# Mutating an antibody Fv against UPF0235 protein AUJ70_05155

A lysine in a short loop sits at the centre of this site on the bacterial UPF0235 protein AUJ70_05155. Both chains of the starting antibody Fv reach it, pairing acidic side chains with its charge and hydrogen bonding to its backbone. All structures and binding effects described here are computed predictions, not laboratory measurements.

Target sequence: MRIEIKVITKAKKEDVRKVSENSYRIKVAMPPEKGRANKRVVELLSEKFGVKKQNIRIISGETSSRKILEIGAWMI

Starting design: VH: QVQLVQSGAEVKKPGSSVKVSCKASGGTLINYAVSWVRQAPGQGLEYLGEVDADSGRTNYNKKFKGRVTITADKSTSTAYMELSSLRSEDTAVYYCARNPTYPGGYDGYYDYWGQGTMVTVSS VL: DVVMTQSPLSLPVTLGQPASISCRSSQSLLANRGNNLLNWFQQRPGQSPRRLIYKASNRASGVPDRFSGSGSGTDFTLKISRVEAEDVGVYYCMQSLRLTDTFGQGTKLEIK

Predicted starting complex, target first:
């Protein structure tokens, strides 16, 4: 399953909000350092979808606030 | 070569707590989680939970939620599992194991186990 | 939680003969890129578990080629082509797709 996300960094509250069928807005508390925000995004999505972090991949937009991710949960 | 070395056997009274350590040597816990699995005498394997050694974030089996606390100290490459409010049915060998947290890391999933720590809970 | 069911639970085998252990999951373990996130472990008497198979069919490093895994979705099999004395122990399947890892009940392999 592929999803598109928009990441907002330095948020006061962390949040995962579904915007449309395969689109999410994700708020992370982490500063804009790219590696740290990306790791937290993967953690939040792992919790949201109930899948291991190892089965979540950023496939586009590694350094962008707009990203495409692949999630291995077949039934979600 | 990575080795996971656990703390020694413990005998505990009901109602007390136990804290088992798991130290990685010859390797790193960066980009790894440490998982804890127990085995009661003559019984199968049961997952307790894990900690991402880099971030400190945890996942717990809901059966043990509220009684288990799993932590890591990445500076010493050591993970800890604490189980509280011990009962006789918590008598088991407790194992740690190492899991990659990076995408596609399943090639290394549970590839290293600690030697096990016997925890005996008796009145 | 994903329930893992093994069959048989006890498996007496004559030395040099094949052995087969079945594992069924309550949910599909098929993930991205055709990967089935099913593992097999061996626990010899008095030892820690040892990983034999990952992603349903891949042998872990140092595992003899007489061990093979197969299956997809919900039905999986571990095969030992020729059982040796050192193969005595308990075998577990485990799923690693969902957040809580869950094990089968175990299959005790004995030499008869």
């Amino acid at each position: 399953m592929r999803i598109e996300i928009k990441v907002i960094t330095k948020a006061k509250k962390e949040d995962v909000r579904k915007v449309s069928e395969n689109s999410y807005r994700i708020k992370v508390a982490m500063p804009p350092e790219k590696g740290r925000a990306n790791k937290r995004v993967v953690e939040l999505l792992s919790e949201k979808f109930g899948v291991k972090k190892q089965n979540i991949r950023i496939i586009s937009g590694e350094t962008s606030s707009r990203k495409i991710l692949e999630i291995g949960a077949w039934m979600i | 070569q990575v080795q996971l070395v656990q703390s020694g056997a413990e005998v505990k009274k009901p109602g007390s707590s136990v804290k088992v350590s798991c130290k990685a040597s010859g390797g790193t816990l960066i980009n790894y989680a440490v998982s804890w699995v127990r085995q009661a005498p003559g019984q199968g394997l049961e997952y307790l939970g894990e900690v991402d050694a880099d971030s400190g974030r945890t996942n717990y089996n809901k059966k043990f939620k509220g009684r288990v606390t799993i932590t890591a100290d990445k500076s010493t490459s050591t993970a800890y599992m604490e189980l509280s409010s011990l009962r006789s049915e918590d008598t088991a060998v407790y194992y740690c194991a190492r899991n990659p947290t990076y995408p596609g890391g399943y090639d290394g999933y549970y590839d290293y186990w600690g030697q096990g720590t016997m925890v005996t809970v008796s009145s | 939680d994903v329930v893992m069911t093994q069959s048989p639970l006890s498996l007496p085998v004559t030395l040099g003969q094949p052995a087969s252990i079945s594992c069924r999951s309550s949910q599909s373990l098929l993930a991205n890129r055709g990967n089935n996130l099913l593992n097999w472990f061996q626990q010899r008497p008095g030892q820690s578990p040892r990983r034999l198979i990952y992603k349903a069919s891949n042998r872990a490093s140092g595992v003899p080629d007489r061990f093979s895994g197969s299956g997809s979705g919900t039905d999986f099999t571990l095969k030992i082509s020729r059982v040796e004395a050192e193969d005595v122990g308990v075998y577990y399947c485990m799923q690693s797709l969902r957040l809580t890892d869950t094990f089968g009940q175990g299959t005790k392999l004995e030499i008869k």

Numbering is sequential along each chain and follows no antibody scheme. The central lysine is target K52, which forms salt bridges with heavy-chain E50 and light-chain D101. Around it, CDR-H2 faces the helix carrying target K39, R40 and E43, CDR-H3 covers target K53, Q54 and N55, and CDR-L1 reaches target R57 and E70 on the strands. Each mutant is built from and compared with the working design, the best design so far.

## Heavy-chain A33D

Heavy-chain A33, in CDR-H1, has no lasting contact with the target. With A33D, the predicted association of the Fv with the target improves. The aspartate forms a salt bridge with target K53 and a hydrogen bond to target Q54, probably supplying polar partners that a methyl group cannot. Light-chain L99 also gains a backbone hydrogen bond with target G50. A33D enters the working design.

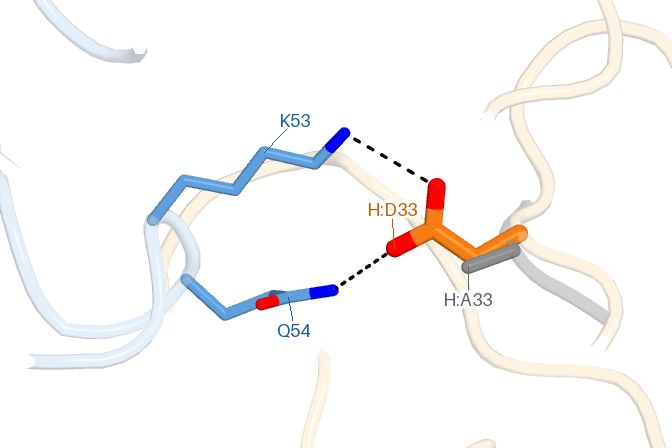
Heavy-chain A33D, with the old side chain in gray, the new one in orange, and target K53 and Q54 in blue. Only one of the repeated predictions is pictured each time, with dashes for its possible hydrogen bonds; the text goes by what most predictions agree on, which may be fewer bonds.

## Heavy-chain D33H and light-chain D101Y

This mutant replaces heavy-chain D33, the partner of target K53 and Q54, with histidine, and light-chain D101, the CDR-L3 partner of target K52, with tyrosine. The predicted affinity trails that of the working design by a wide margin. No reliable bound arrangement emerges, so new contacts cannot be read. Removing acids from both lysines is a plausible cause, though the mutations cannot be judged separately. Both are dropped.

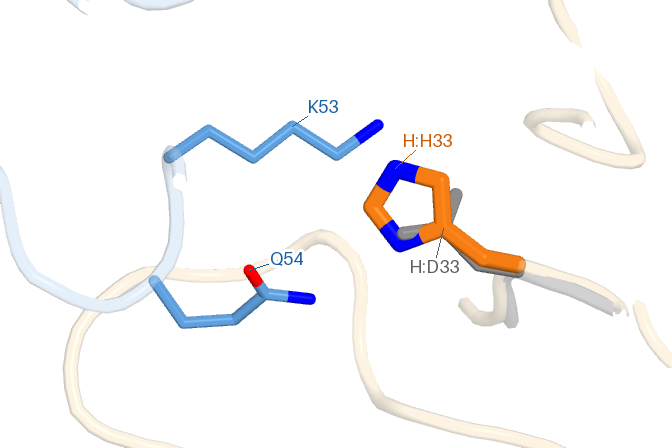
Heavy-chain D33H, laid onto the earlier design's pose, with target K53 and Q54.

## Heavy-chain Y102K

Heavy-chain Y102, in CDR-H3, only grazes target Q54. Within the Fv, the Y102K change increases predicted affinity for the target. The lysine is just as peripheral, so the contacts do not explain the gain. Y102K is carried forward.

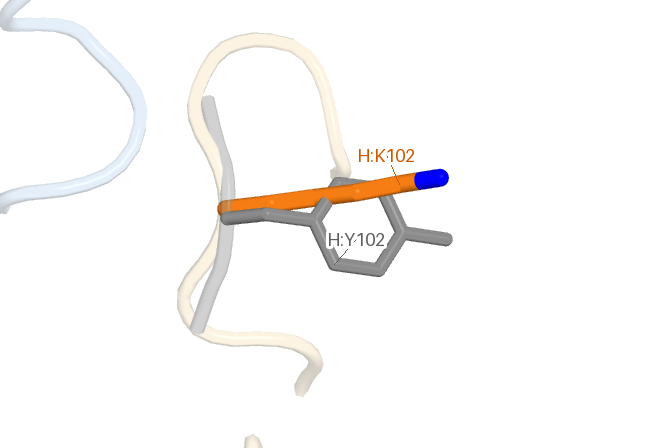
Heavy-chain Y102K, with no target residue near enough to draw.

## Heavy-chain P103D and light-chain L99Y

Heavy-chain P103, in CDR-H3, rests against target I56 and R57. Light-chain L99, in CDR-L3, lies on target G50 and V51. In summary, P103D with L99Y is a predicted setback.

The aspartate gains a salt bridge with target R57, and the tyrosine packs against target V51 and K52. However, heavy-chain G104 loses its backbone hydrogen bond with target Q54, and heavy-chain S55 loses its bond to target E43. Such disturbances may outweigh the new charge pair. Neither mutation is kept.

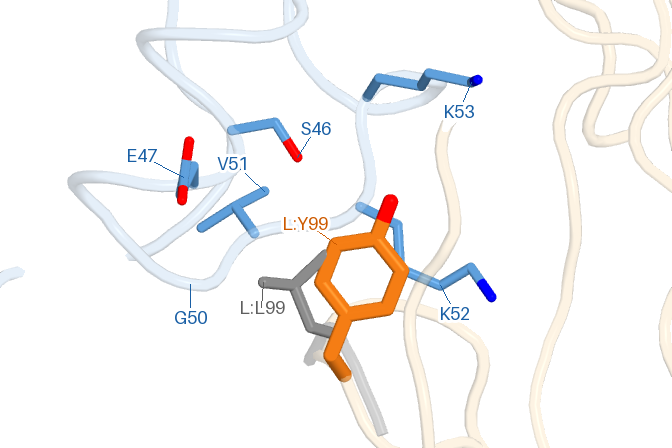
Light-chain L99Y with target S46, E47 and G50 through K53.

## Heavy-chain S55N and light-chain L97V

Heavy-chain S55, in CDR-H2, hydrogen bonds to target E43. Light-chain L97, in CDR-L3, touches target A73 and bonds through its backbone to target K52 and N55. For the S55N and L97V mutant, computed binding is about level with the working design. These hydrogen bonds all survive, which may explain the tolerance, although the shorter valine no longer reaches target A73. The working design stays as it is.

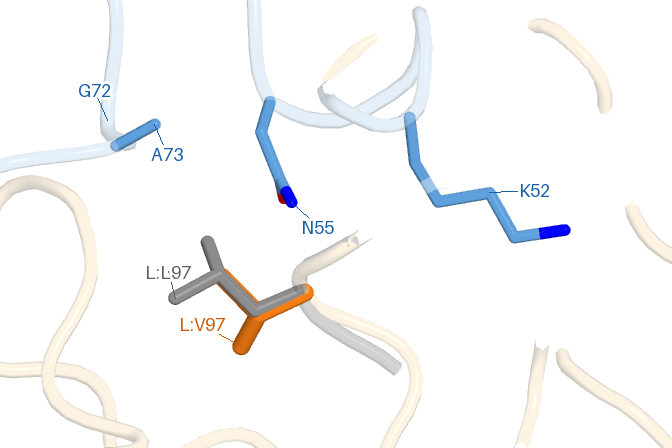
Light-chain L97V with target K52, N55, G72 and A73.

## Light-chain L99F

Light-chain L99 fits against target G50 and V51 and shares a backbone hydrogen bond with that glycine. With L99F, the modelled association deteriorates. The phenylalanine keeps only the packing on target G50, and neighbouring light-chain R98 loses its packing on target V51. Together with the earlier tyrosine mutant, this suggests that a rigid ring suits the target loop less well than leucine. L99F is dropped.

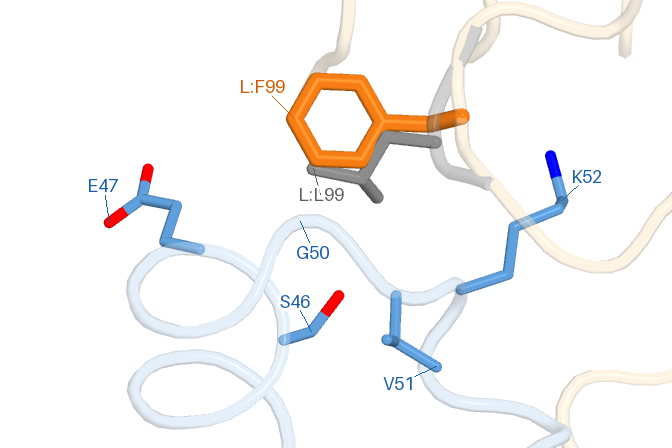
Light-chain L99F with target S46, E47, G50, V51 and K52.

## Heavy-chain D52E and S55D

In CDR-H2, heavy-chain D52 bridges target K39 and K53 while lying near target E43, the hydrogen-bond partner of heavy-chain S55. The affinity predicted with D52E and S55D falls below that of the working design.

The glutamate keeps the existing salt bridges. The new aspartate pairs with target K39, but heavy-chain D54 loses that same pairing, and another negative charge now sits beside target E43. The loop probably gains repulsion with little added attraction. Neither mutation is kept.

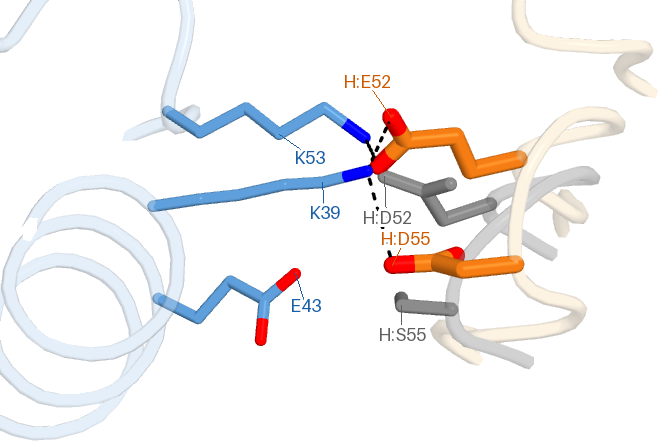
Heavy-chain D52E and S55D with target K39, E43 and K53.

## Light-chain R33D

Light-chain R33, in CDR-L1, forms a salt bridge with target E70 and lies against target R57 despite their like charges. The R33D change sharply decreases predicted affinity. The aspartate makes no stable contact, probably because it is too short to replace the packing and is repelled by target E70. The arginine stays.

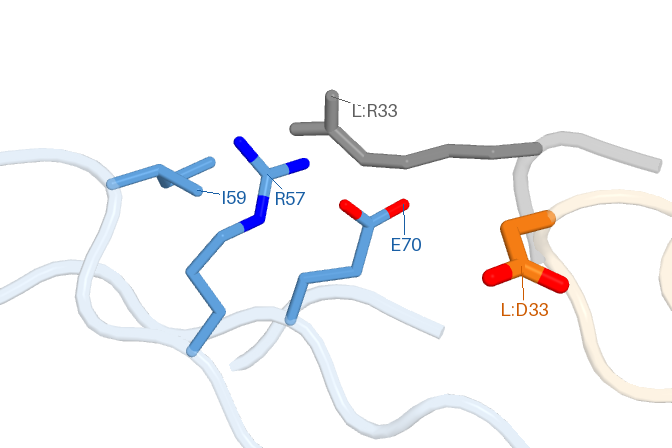
Light-chain R33D with target R57, I59 and E70.

## Heavy-chain R57K

Heavy-chain R57, in CDR-H2, leans on target E43, with its charge close to target R40. The predicted verdict on R57K is an improvement. The lysine still packs against target E43 but no longer crowds target R40, so reduced repulsion is a likely reason. R57K joins the working design.

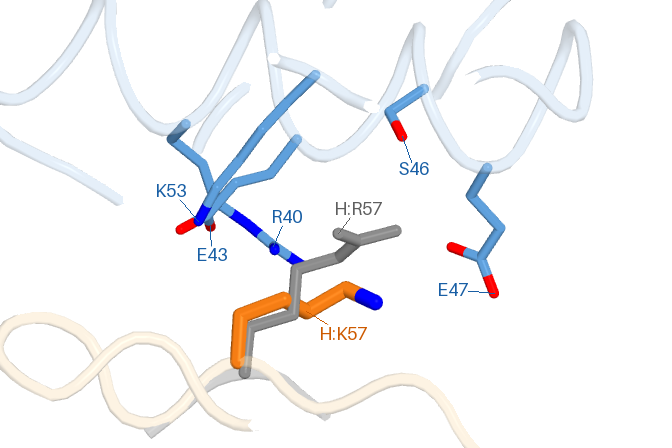
Heavy-chain R57K with target R40, E43, S46, E47 and K53.

## Heavy-chain Y106F and Y109F

In CDR-H3, heavy-chain Y106 touches and hydrogen bonds to target N55. Heavy-chain Y109 hydrogen bonds to target K52 and packs against target K52 and Q54. When both become phenylalanine, computed binding shows a gain over the working design.

The hydrogen bonds disappear with the hydroxyls. Both rings now lie against target Q54, and heavy-chain F106 also covers target N55. Burying the hydroxyls may have cost more in lost hydration than their bonds repaid, though neither mutation is tested alone. Both are carried forward.

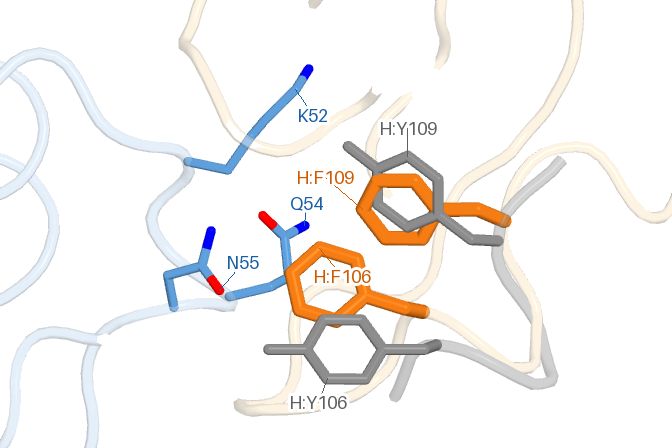
Heavy-chain Y106F and Y109F with target K52, Q54 and N55.

## Heavy-chain T101S

Heavy-chain T101, in CDR-H3, sits against target K53. With T101S, the predicted association seems to hold. The serine only brushes target K53 and Q54, suggesting that the threonine methyl contributes little. The working design keeps threonine.

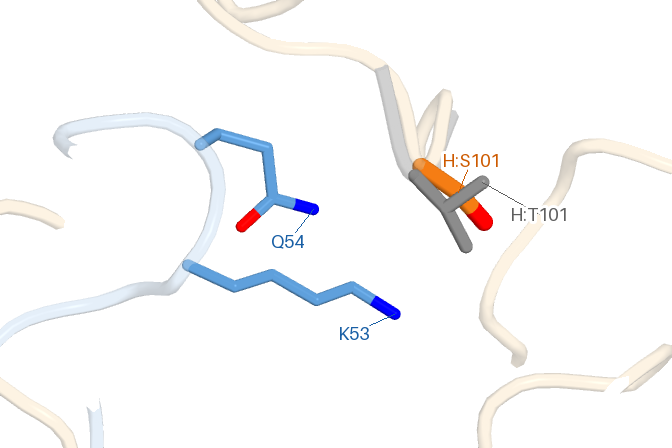
Heavy-chain T101S with target K53 and Q54.

## Light-chain R33Y

Light-chain R33, which pairs with target E70 and touches target R57, becomes tyrosine. The expected affinity roughly equals that of the working design. The tyrosine packs against target E70 and hydrogen bonds to it. Read alongside R33D, this suggests that reach and a hydrogen-bond donor can stand in for positive charge. R33Y is not adopted.

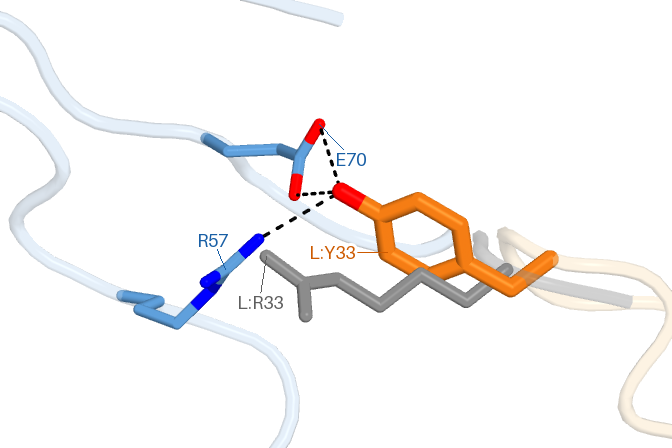
Light-chain R33Y with target R57 and E70.

## Light-chain R98L

Light-chain R98, in CDR-L3, makes only glancing contact with target G50, V51, K52, A73 and M75. The R98L change leaves predicted affinity essentially unaltered. The leucine skims target G50 and K52, so neither side chain appears to bear much load. The arginine is retained.

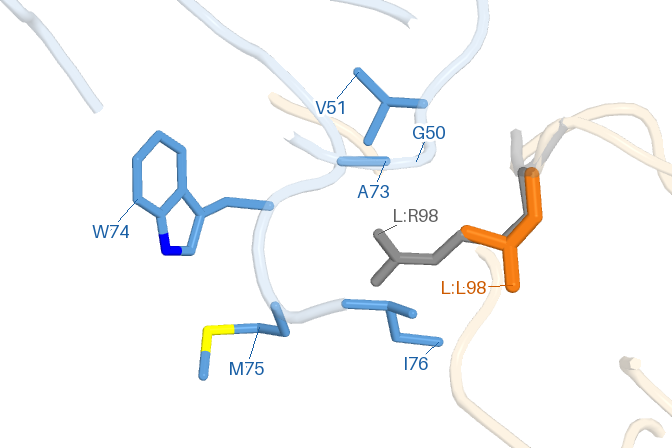
Light-chain R98L with target G50, V51 and A73 through I76.

## Light-chain N32T

Light-chain N32, in CDR-L1, packs against target E70 and G72 and hydrogen bonds to the backbone of target I71 and G72. Overall, N32T is predicted to be a neutral change. The threonine keeps the packing without the hydrogen bonds, which may be worth little more than bonds to water. The asparagine stays.

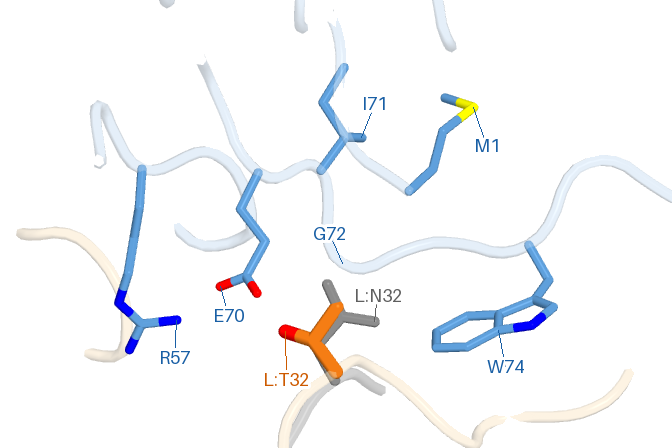
Light-chain N32T with target M1, R57, E70, I71, G72 and W74.

## Heavy-chain G104T

Heavy-chain G104, in CDR-H3, shares a backbone hydrogen bond with target Q54. For the G104T mutant, modelled binding shows a loss relative to the working design. The threonine has no steady contact, and heavy-chain F106 slips off target Q54. Contacts gained elsewhere apparently do not compensate. Branching next to the backbone may distort the loop. G104T is dropped.

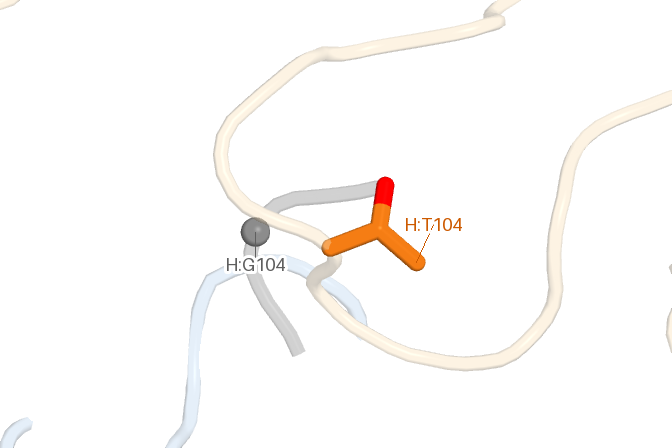
Heavy-chain G104T, with the old binder laid onto the new pose and no target residue near enough to draw.

## Heavy-chain G104L and light-chain S96W

Heavy-chain G104, the backbone partner of target Q54, becomes leucine. Light-chain S96, in CDR-L3 at the fringe of target K52 and N55, becomes tryptophan. With this pair, the computed association stays about the same.

The leucine preserves the backbone bond, and the tryptophan packs against target K52. Glycine therefore seems dispensable if that bond survives, although the tryptophan could be masking a cost. Neither mutation is adopted.

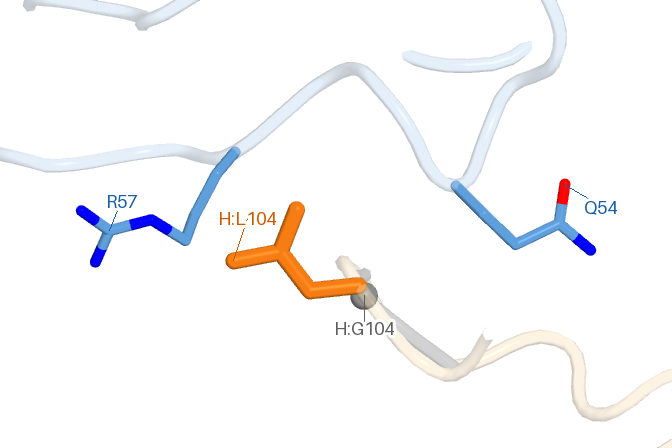
Heavy-chain G104L with target Q54 and R57.

## Heavy-chain D33A

Heavy-chain D33, which engages target K53 and Q54, returns to alanine. The predicted affinity trails that of the working design. Both contacts vanish, and heavy-chain E50 also loses its salt bridge with target K52. The aspartate appears to remain useful after the intervening mutations, and it stays.

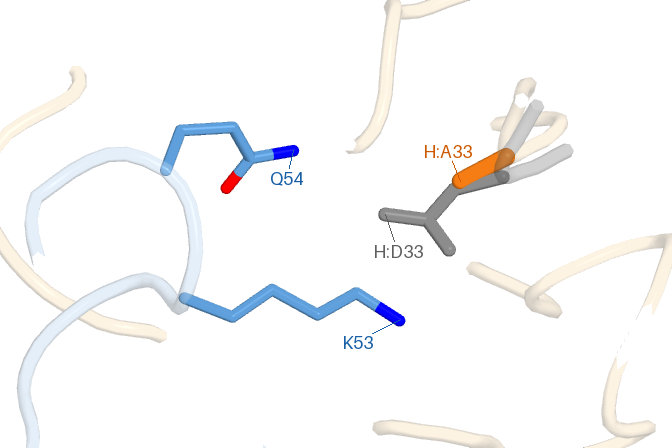
Heavy-chain D33A with target K53 and Q54.

## The design with heavy-chain A33D, R57K, Y102K, Y106F and Y109F

The best design overall carries these heavy-chain mutations and the original light chain. It is predicted to bind far better than the start, with a confidently modelled interface in which heavy-chain K57 also forms a salt bridge with target E47.

Final design: VH: QVQLVQSGAEVKKPGSSVKVSCKASGGTLINYDVSWVRQAPGQGLEYLGEVDADSGKTNYNKKFKGRVTITADKSTSTAYMELSSLRSEDTAVYYCARNPTKPGGFDGFYDYWGQGTMVTVSS VL: DVVMTQSPLSLPVTLGQPASISCRSSQSLLANRGNNLLNWFQQRPGQSPRRLIYKASNRASGVPDRFSGSGSGTDFTLKISRVEAEDVGVYYCMQSLRLTDTFGQGTKLEIK

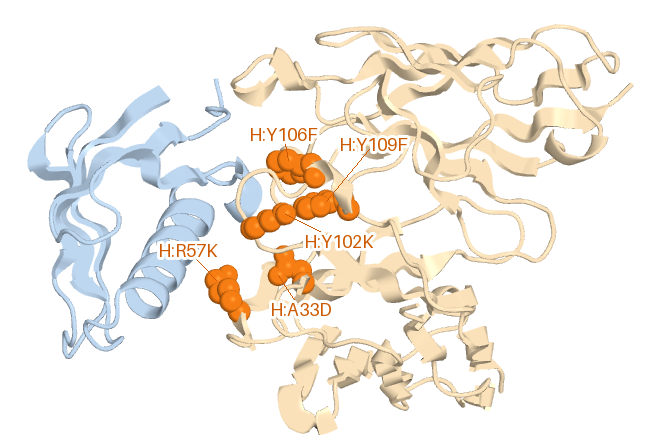
The whole final complex, with the target in pale blue, the binder in pale orange, and side chains that differ from the start as orange spheres.

## What this target wants from a binder

The predictions favor acids facing the target's lysines: heavy-chain E50 and light-chain D101 at target K52, heavy-chain D33 and D52 at target K53, and heavy-chain D52 and D54 at target K39. Of these, only heavy-chain D33 is tested in isolation. Near target R40 and E43, they favor lysine over arginine at heavy-chain 57 and disfavor the more acidic heavy-chain D52E and S55D pair.

Around target Q54 and N55, they favor phenylalanines at heavy-chain 106 and 109, taken together, and an intact backbone hydrogen bond from heavy-chain 104. Lysine is preferred to tyrosine at heavy-chain 102, for no visible reason. Target G50 and V51 suit leucine at light-chain 99, and target E70 suits a long hydrogen-bond donor, arginine or tyrosine, at light-chain 33.

The predictions argue against aromatic rings at light-chain 99 and threonine at heavy-chain 104. They argue most strongly against aspartate at light-chain 33 and against replacing heavy-chain D33 and light-chain D101 together.